The target was a bacterial ACT domain-containing protein.

Target sequence: VYDVTLDLTISNDAGVLGRVCSLIGEHKANISDLRFVDRKPDFYRLLVEVELRGISHLHQVMTALDAETAIAQVTRSRDPSLRP

Starting minibinder sequence: SEIVRVPLPDKDGEIVTLTVEFDPSQYVFIMEFFAENIVPPVWNFFDDQGIEEETVIYEMEFDGKTYRVTISLWNGIFSIRPERLN

Computed backbone of the complex, before any changes:
């Protein structure tokens, strides 16, 4: 198991967060932590910690997330300053 | 249907219980359930109370599994973390 933190900016419309979680799970990645680091009137910025099988699995998940119009940005975060 | 109860301390330290009734057939992943049913009302409760730092831990059943769920608010960051116990 490989732990990766994804940094997402998503629309704060109803159902979008649920869709993010569902999409990640449909690609066989387990979400181990969900952290909301900024709440704007129109957008959430969140860190999603996912358990993956490796780098090719990570790319699969990120590609699926990039394809969603409600997800404005997907990057991999390595910034420890956002951790409690 | 099933029921989840989340103990939330208010600004005075008194426990207000959030009770959520849900149909487990509507959710495949526990995080979908959190996203729709736990995160919004808990975060709004902390906002309404003016709470800037808090940790809440509770247990729940989902899909035949038992989870210890930790919700924390710290340094402007709201987090929810399920830990499977079985």
């Amino acid at each position: 198991v490989y732990d990766v933190t994804l940094d997402l900016t998503i629309s704060n419309d109803a159902g979008v967060l649920g869709r993010v979680c569902s999409l990640i799970g449909e690609h066989k990645a387990n979400i181990s932590d969900l952290r909301f680091v900024d709440r704007k009137p129109d957008f959430y910025r969140l860190l999603v910690e996912v358990e993956l099988r490796g780098i090719s699995h990570l790319h699969q998940v990120m590609t699926a997330l990039d394809a969603e119009t409600a997800i404005a940005q997907v990057t991999r975060s390595r910034d420890p300053s956002l951790r409690p | 249907s099933e029921i989840v109860r989340v103990p939330l301390p208010d600004k005075d330290g008194e426990i207000v219980t959030l009770t959520v009734e849900f149909d487990p057939s509507q959710y495949v992943f526990i995080m979908e359930f959190f996203a729709e049913n736990i995160v919004p009302p808990v975060w709004n409760f902390f906002d309404d109370q003016g709470i800037e730092e808090e940790t809440v831990i509770y247990e729940m059943e989902f899909d035949g599994k038992t989870y210890r769920v930790t919700i924390s608010l710290w340094n402007g960051i709201f987090s929810i973390r399920p830990e499977r116990l079985n």

All structures and outcomes described here were computed, and none was measured.

## Variant 1

Introducing M31S and W43D into the binder brought a large decline in predicted binding. In the starting design, helix 1 residue M31 had rested against the target's C21, I31 and L34, and W43 against its F36 and R39. The variant could not be placed reliably on the target. Small polar side chains probably left these surfaces uncovered, and the starting design remained the current lead.

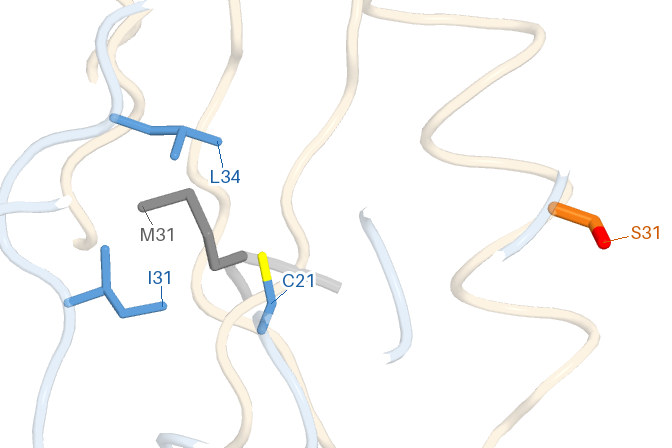
M31S overlaid on the earlier pose near target C21, I31 and L34, with the old side chain gray, the new one orange and target residues blue. Here and below, any dashes link polar atoms that lie close in one sampled model; the text counts only contacts that most of the models share.

## Variant 2

E2D sharply lowered the binder's predicted affinity. E2, in strand 1, had made no consistent contact with the target, yet shortening it by one methylene group left no dependable binding mode. The contacts did not explain this result, and the mutation was dropped.

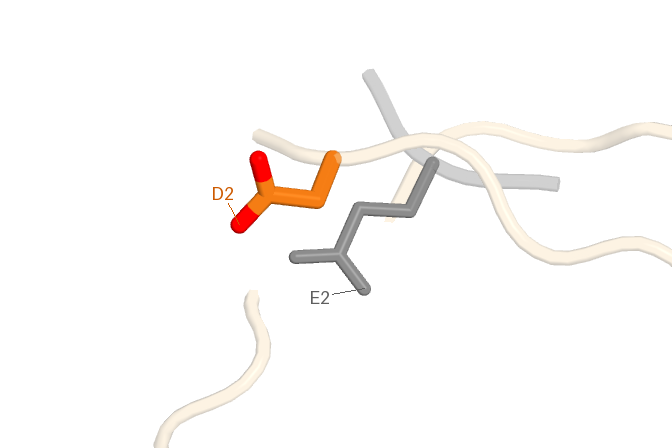
E2D overlaid on the earlier pose, with no target residue close enough to draw.

## Variant 3

The A35L, W43E and I77L variant fell far short of the current lead in modelled binding. Binder A35 had touched the target's L17, W43 had covered F36 and R39, and I77 in strand 5 had met R35, V37 and L82. The new complex was too uncertain to interpret. Crowding at position 35 and loss of the tryptophan ring were both plausible causes.

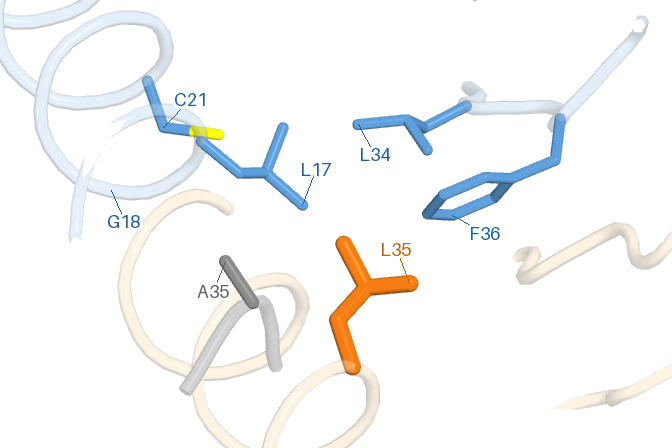
A35L beside target L17, G18, C21, L34 and F36.

## Variant 4

Compared with the current lead, N44W was computed to be strongly negative for binding. N44, on binder helix 1, had formed a hydrogen bond with the target's R39, and its replacement left no credible pose. This single mutation suggested that a compact hydrogen-bond acceptor suited the arginine better than a bulky ring.

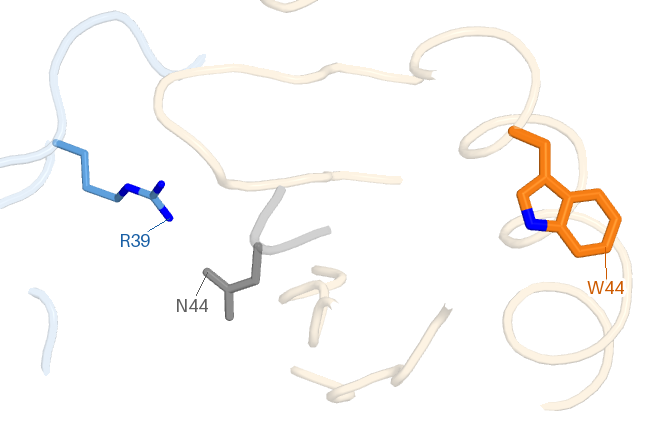
N44W overlaid on the earlier pose beside target R39.

## Variant 5

With M31L, A35R and S79D, predicted binding dropped steeply. The original residues had contacted the target's C21, I31 and L34 (from M31), L17 (from A35) and R35 (from S79). No trustworthy complex emerged. Aspartate might have complemented the target's arginine, but a long, charged side chain at binder position 35 was probably hard to accommodate beside a leucine.

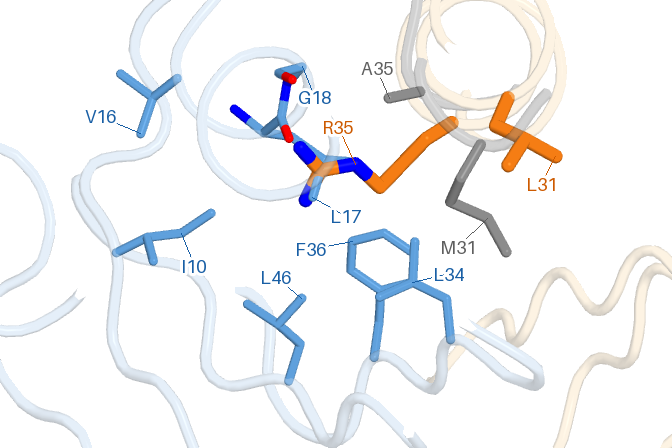
M31L and A35R overlaid on the earlier pose near target I10, V16, L17, G18, L34, F36 and L46.

## Variant 6

Introducing M31I, F78H and I80V produced a large decline in expected binding. Binder F78 and I80 had paired with the target's F36 and L34 through backbone hydrogen bonds, while also laying their side chains against those residues. The variant's position was unresolved. A more polar ring and a shorter side chain may have weakened this strand pairing, although M31 had changed too. The starting design was still the current lead.

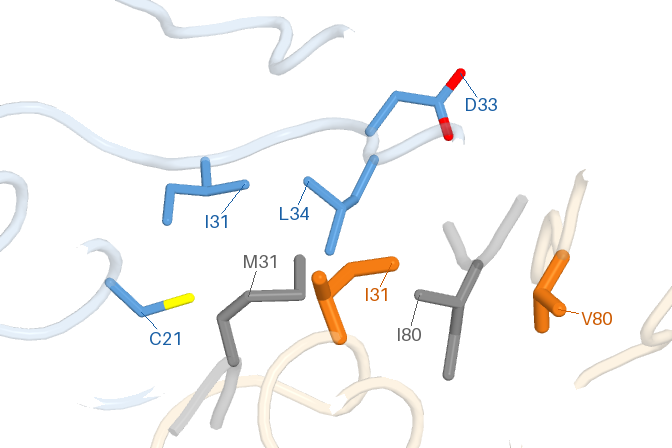
M31I and I80V near target C21, I31, D33 and L34.

## Variant 7

Together, P40E and D47E raised predicted affinity. Binder P40 had lacked a stable target contact, whereas E40 formed a hydrogen bond with the target's Y44. E47 preserved the salt bridge that D47 had made with target R39. The added bond may have helped, as may removing a proline from helix 1, but neither mutation was tested alone. Both were carried into the new lead.

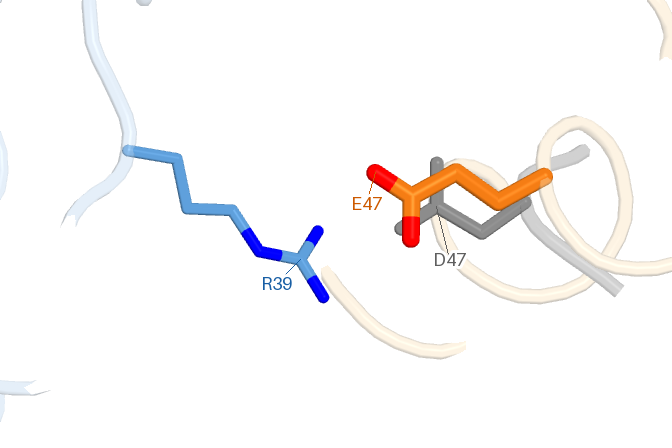
D47E beside target R39.

## Variant 8

The Q26D and P82A variant greatly underperformed the current lead in predicted binding. Binder loop position 26 made no lasting contact in either form. P82 had only grazed the target's I31 and S32, whereas A82 formed a backbone hydrogen bond with S32, and binder R81 gained a salt bridge to D33. However, binder F29 lost the target's S22 and E26, and M31 lost C21. These losses along the target helix may have outweighed the gains, and the pair was set aside.

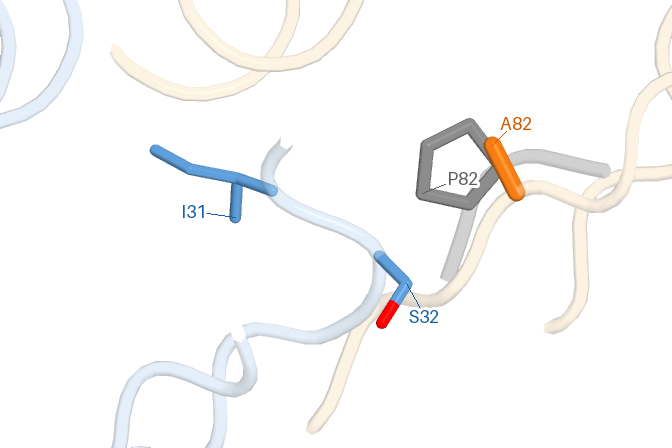
P82A beside target I31 and S32.

## Variant 9

Against the current lead, the computed effect of A35L, E47G and R81I on binding was strongly negative. Binder A35, E47 and R81 had contacted the target's L17, R39 and D33, respectively, and the variant had no well-defined pose. Glycine could not make the salt bridge to R39 and tends to destabilize helices, but its share of the decline was unknown.

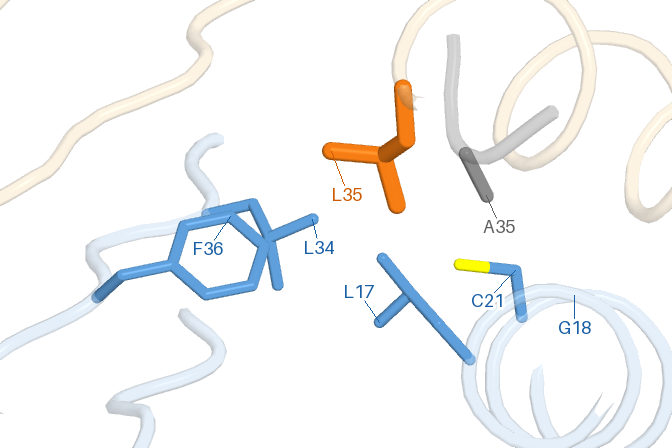
A35L overlaid on the earlier pose near target L17, G18, C21, L34 and F36.

## Variant 10

With F29I, modelled binding rose. In the binder's loop, F29 had lain across the target's S22, G25 and E26, while I29 contacted G25 and I31. Neighboring binder V28 now reached G25 and E26, although E32 lost its hydrogen bond to target S22. The smaller side chain apparently let the loop settle more favorably against the target helix. This variant became the current lead.

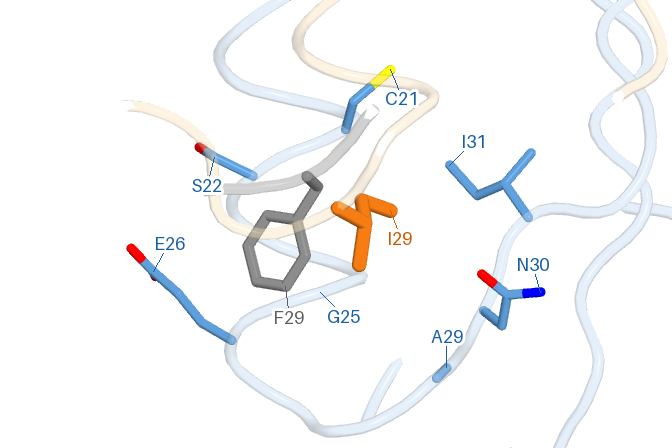
F29I near target C21, S22, G25, E26, A29, N30 and I31.

## Variant 11

Introducing G76E and I77S caused a large decline in predicted binding. Binder position 76 only skimmed the target's F36 before and after. I77 had contacted target R35 and V37, whereas S77 hydrogen-bonded to R35 but lost V37. Binder E32 gained contact with G18, and R81 came near the like-charged target R83. Reduced hydrophobic contact, repulsion or loss of a flexible loop glycine could each have contributed. Neither mutation was kept.

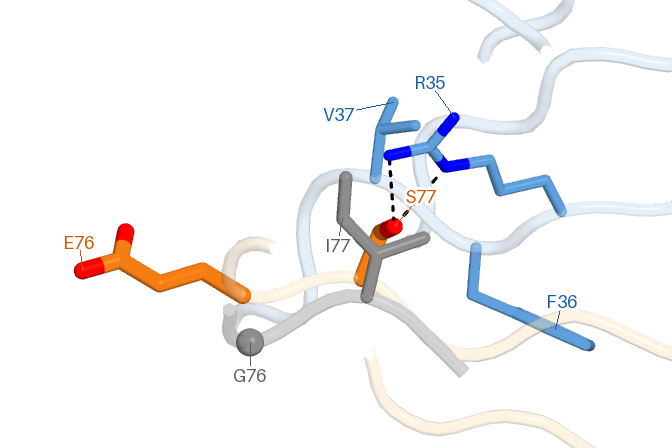
I77S and G76E beside target R35, F36 and V37.

## Variant 12

M31I, E36T and I80F greatly lowered expected affinity. Isoleucine at binder position 31 retained the target's C21 and I31 but lost D33 and L34. F80 kept the backbone bond to L34 without the side-chain packing, and position 36 remained marginal to target G18. The binder's V28 and I29 also lost contacts. Uncovering L34 from two sides offered a plausible explanation, and the current lead stood.

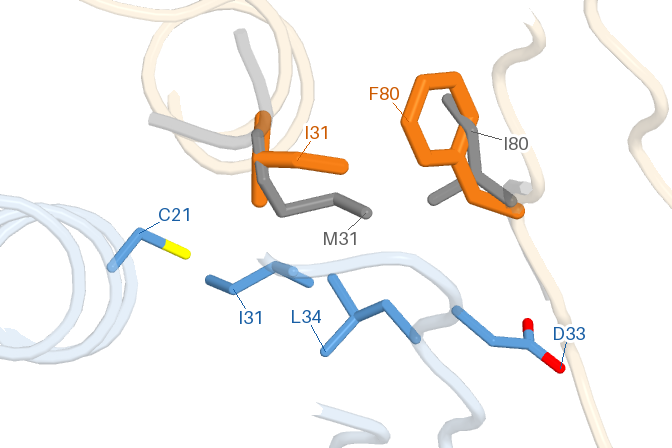
M31I and I80F near target C21, I31, D33 and L34.

## Variant 13

The I29N, M31F and P82A variant outperformed the current lead in predicted binding. Binder N29 exchanged packing against the target's G25 and I31 for a hydrogen bond to the backbone of C21. F31 kept methionine's contacts with C21, I31, D33 and L34 and added S32, while binder E32 gained G18.

A82 again bonded to the backbone of target S32, plausibly because alanine has the amide hydrogen that proline lacks. The same bond had appeared in variant 8, so it did not guarantee improvement. All three mutations entered the new lead, their individual contributions unresolved.

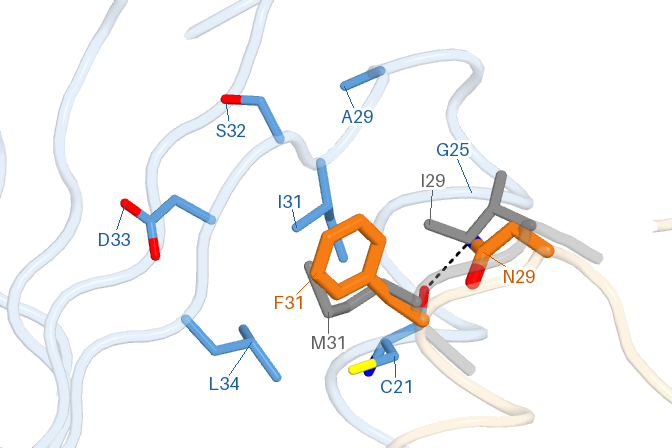
M31F and I29N near target C21, G25, A29, I31, S32, D33 and L34.

## Variant 14

Relative to the current lead, A35W with I80H was computed to be very unfavorable for binding. Where binder A35 had touched only L17, tryptophan reached the target's I10, L17, G18, C21, L34 and L46 and hydrogen-bonded to the L17 backbone. H80 kept the backbone bond to L34 but lost its packing, and binder E32 lost S22. The extra contacts may have come at the cost of crowding, or failed to offset the loss of isoleucine. The pair was discarded.

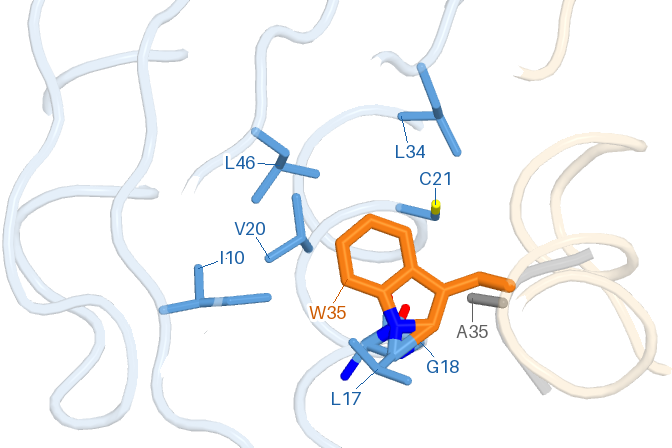
A35W among target I10, L17, G18, V20, C21, L34 and L46.

## Variant 15

Given F31L alone, predicted binding fell sharply. Leucine still met the target's C21, I31 and L34 but no longer S32 or D33. Binder E36 gained G18, but R81 lost D33 and A82 lost its backbone bond to S32. The phenylalanine ring therefore appeared to help seat the end of strand 5 as well as cover a hydrophobic patch. F31 was retained.

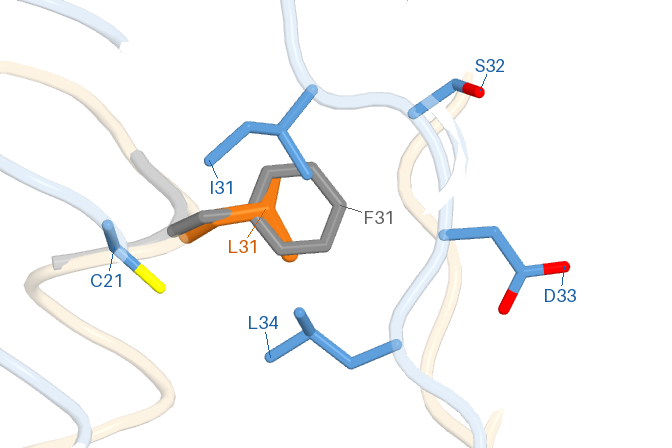
F31L near target C21, I31, S32, D33 and L34.

## Variant 16

Introducing A35L, R81G and A82L led to a large decline in modelled binding. Binder L35 added the target's C21, L34 and F36 to its L17 contact. However, G81 scarcely reached D33, L82 lost the backbone bond to S32, and binder I80 and E32 lost their packing against L34 and S22, respectively. The strand pairing seemed to have loosened, perhaps through glycine's flexibility or leucine's bulk. The current lead was unchanged.

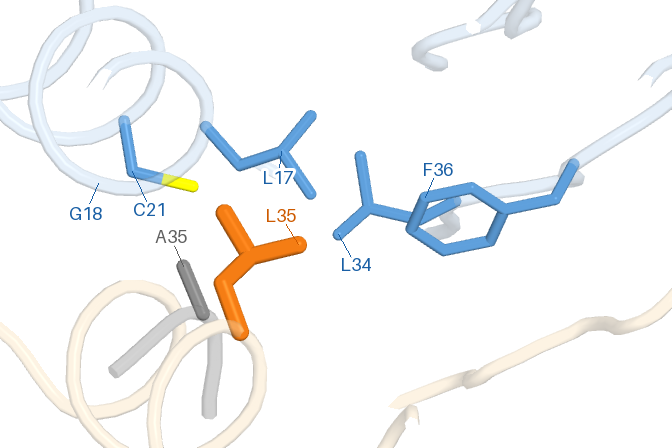
A35L near target L17, G18, C21, L34 and F36.

## Variant 17

W43I, G76W and A82H lowered predicted affinity. Binder I43 kept tryptophan's contact with target R39 but lost F36, which W76 only brushed, as glycine had. H82 lacked the backbone bond to S32. Binder V39 gained L17, while N44 lost its hydrogen bond to R39. A broad ring at position 43 probably spanned F36 and R39 better, though this was not isolated. None of the mutations was kept.

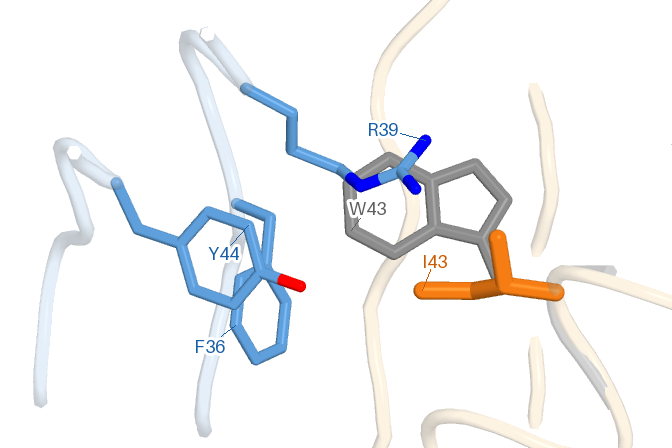
W43I beside target F36, R39 and Y44.

## Variant 18

The E32R, E40D and A82L variant trailed far behind the current lead in expected binding. Binder E32 had rested on the target's G18 and S22, and R32 hydrogen-bonded to both. D40 preserved E40's salt bridge to R39 and hydrogen bond to Y44, and L82 kept the backbone bond to S32. Binder V28 lost G25 and I80 lost its packing against L34, but these changes did not clearly explain so large a decline. The variant was set aside.

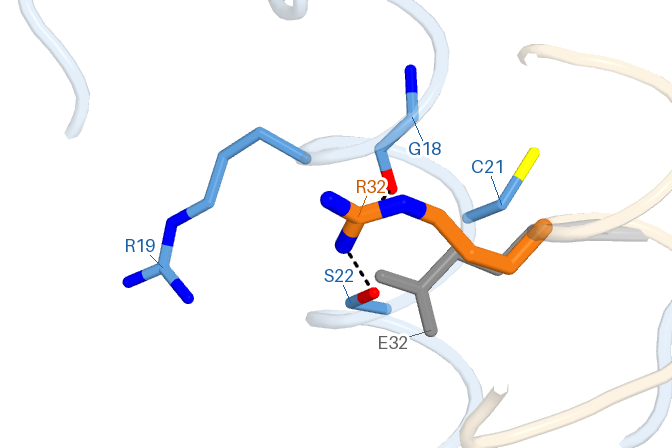
E32R near target G18, R19, C21 and S22.

## Variant 19

Against the current lead, V28F with A35L was computed to be strongly negative for binding. Binder F28 contacted the same target residues as valine, S22, G25 and E26. L35 again extended beyond L17 to C21, L34 and F36, while binder E32 lost G18 and S22. The added bulk may have displaced helix 1, and neither mutation was adopted.

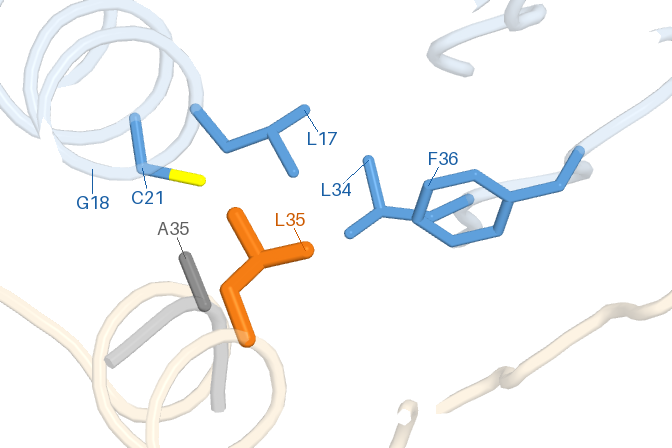
A35L next to target L17, G18, C21, L34 and F36.

## The final design

Variant 13 was the best overall, with a confidently modelled interface and far better predicted binding than the start. It carried F29N, M31F, P40E, D47E and P82A.

Final sequence: SEIVRVPLPDKDGEIVTLTVEFDPSQYVNIFEFFAENIVEPVWNFFEDQGIEEETVIYEMEFDGKTYRVTISLWNGIFSIRAERLN

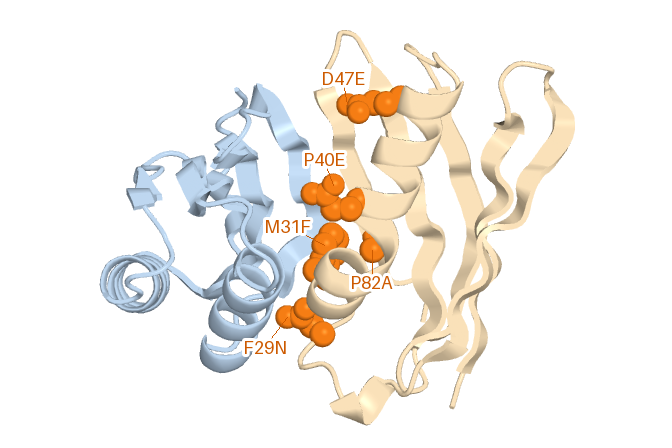
The final complex, with the target pale blue, the binder pale orange and side chains that differ from the start shown as orange spheres.

The predictions favored a binder strand paired with the target's S32, L34 and F36 through the backbones of A82, I80 and F78. Isoleucine at position 80 also covered L34, and variants that replaced it all fared poorly. On helix 1, phenylalanine at position 31 suited the patch around target C21, I31 and L34, clearly surpassing leucine. In the preceding loop, the best design used V28 for packing and N29 for a hydrogen bond to the target backbone.

Around the target's R39, the models favored acidic E40 and E47, a small hydrogen-bond acceptor in N44, and a broad ring in W43, which also covered F36.

The changes to avoid were those that uncovered target L34, loosened the strand pairing or put bulk at binder position 44. Alanine also appeared the safest choice at binder position 35, since every larger residue accompanied a steep predicted decline, though always alongside other mutations. Extra contacts alone did not ensure better predicted binding.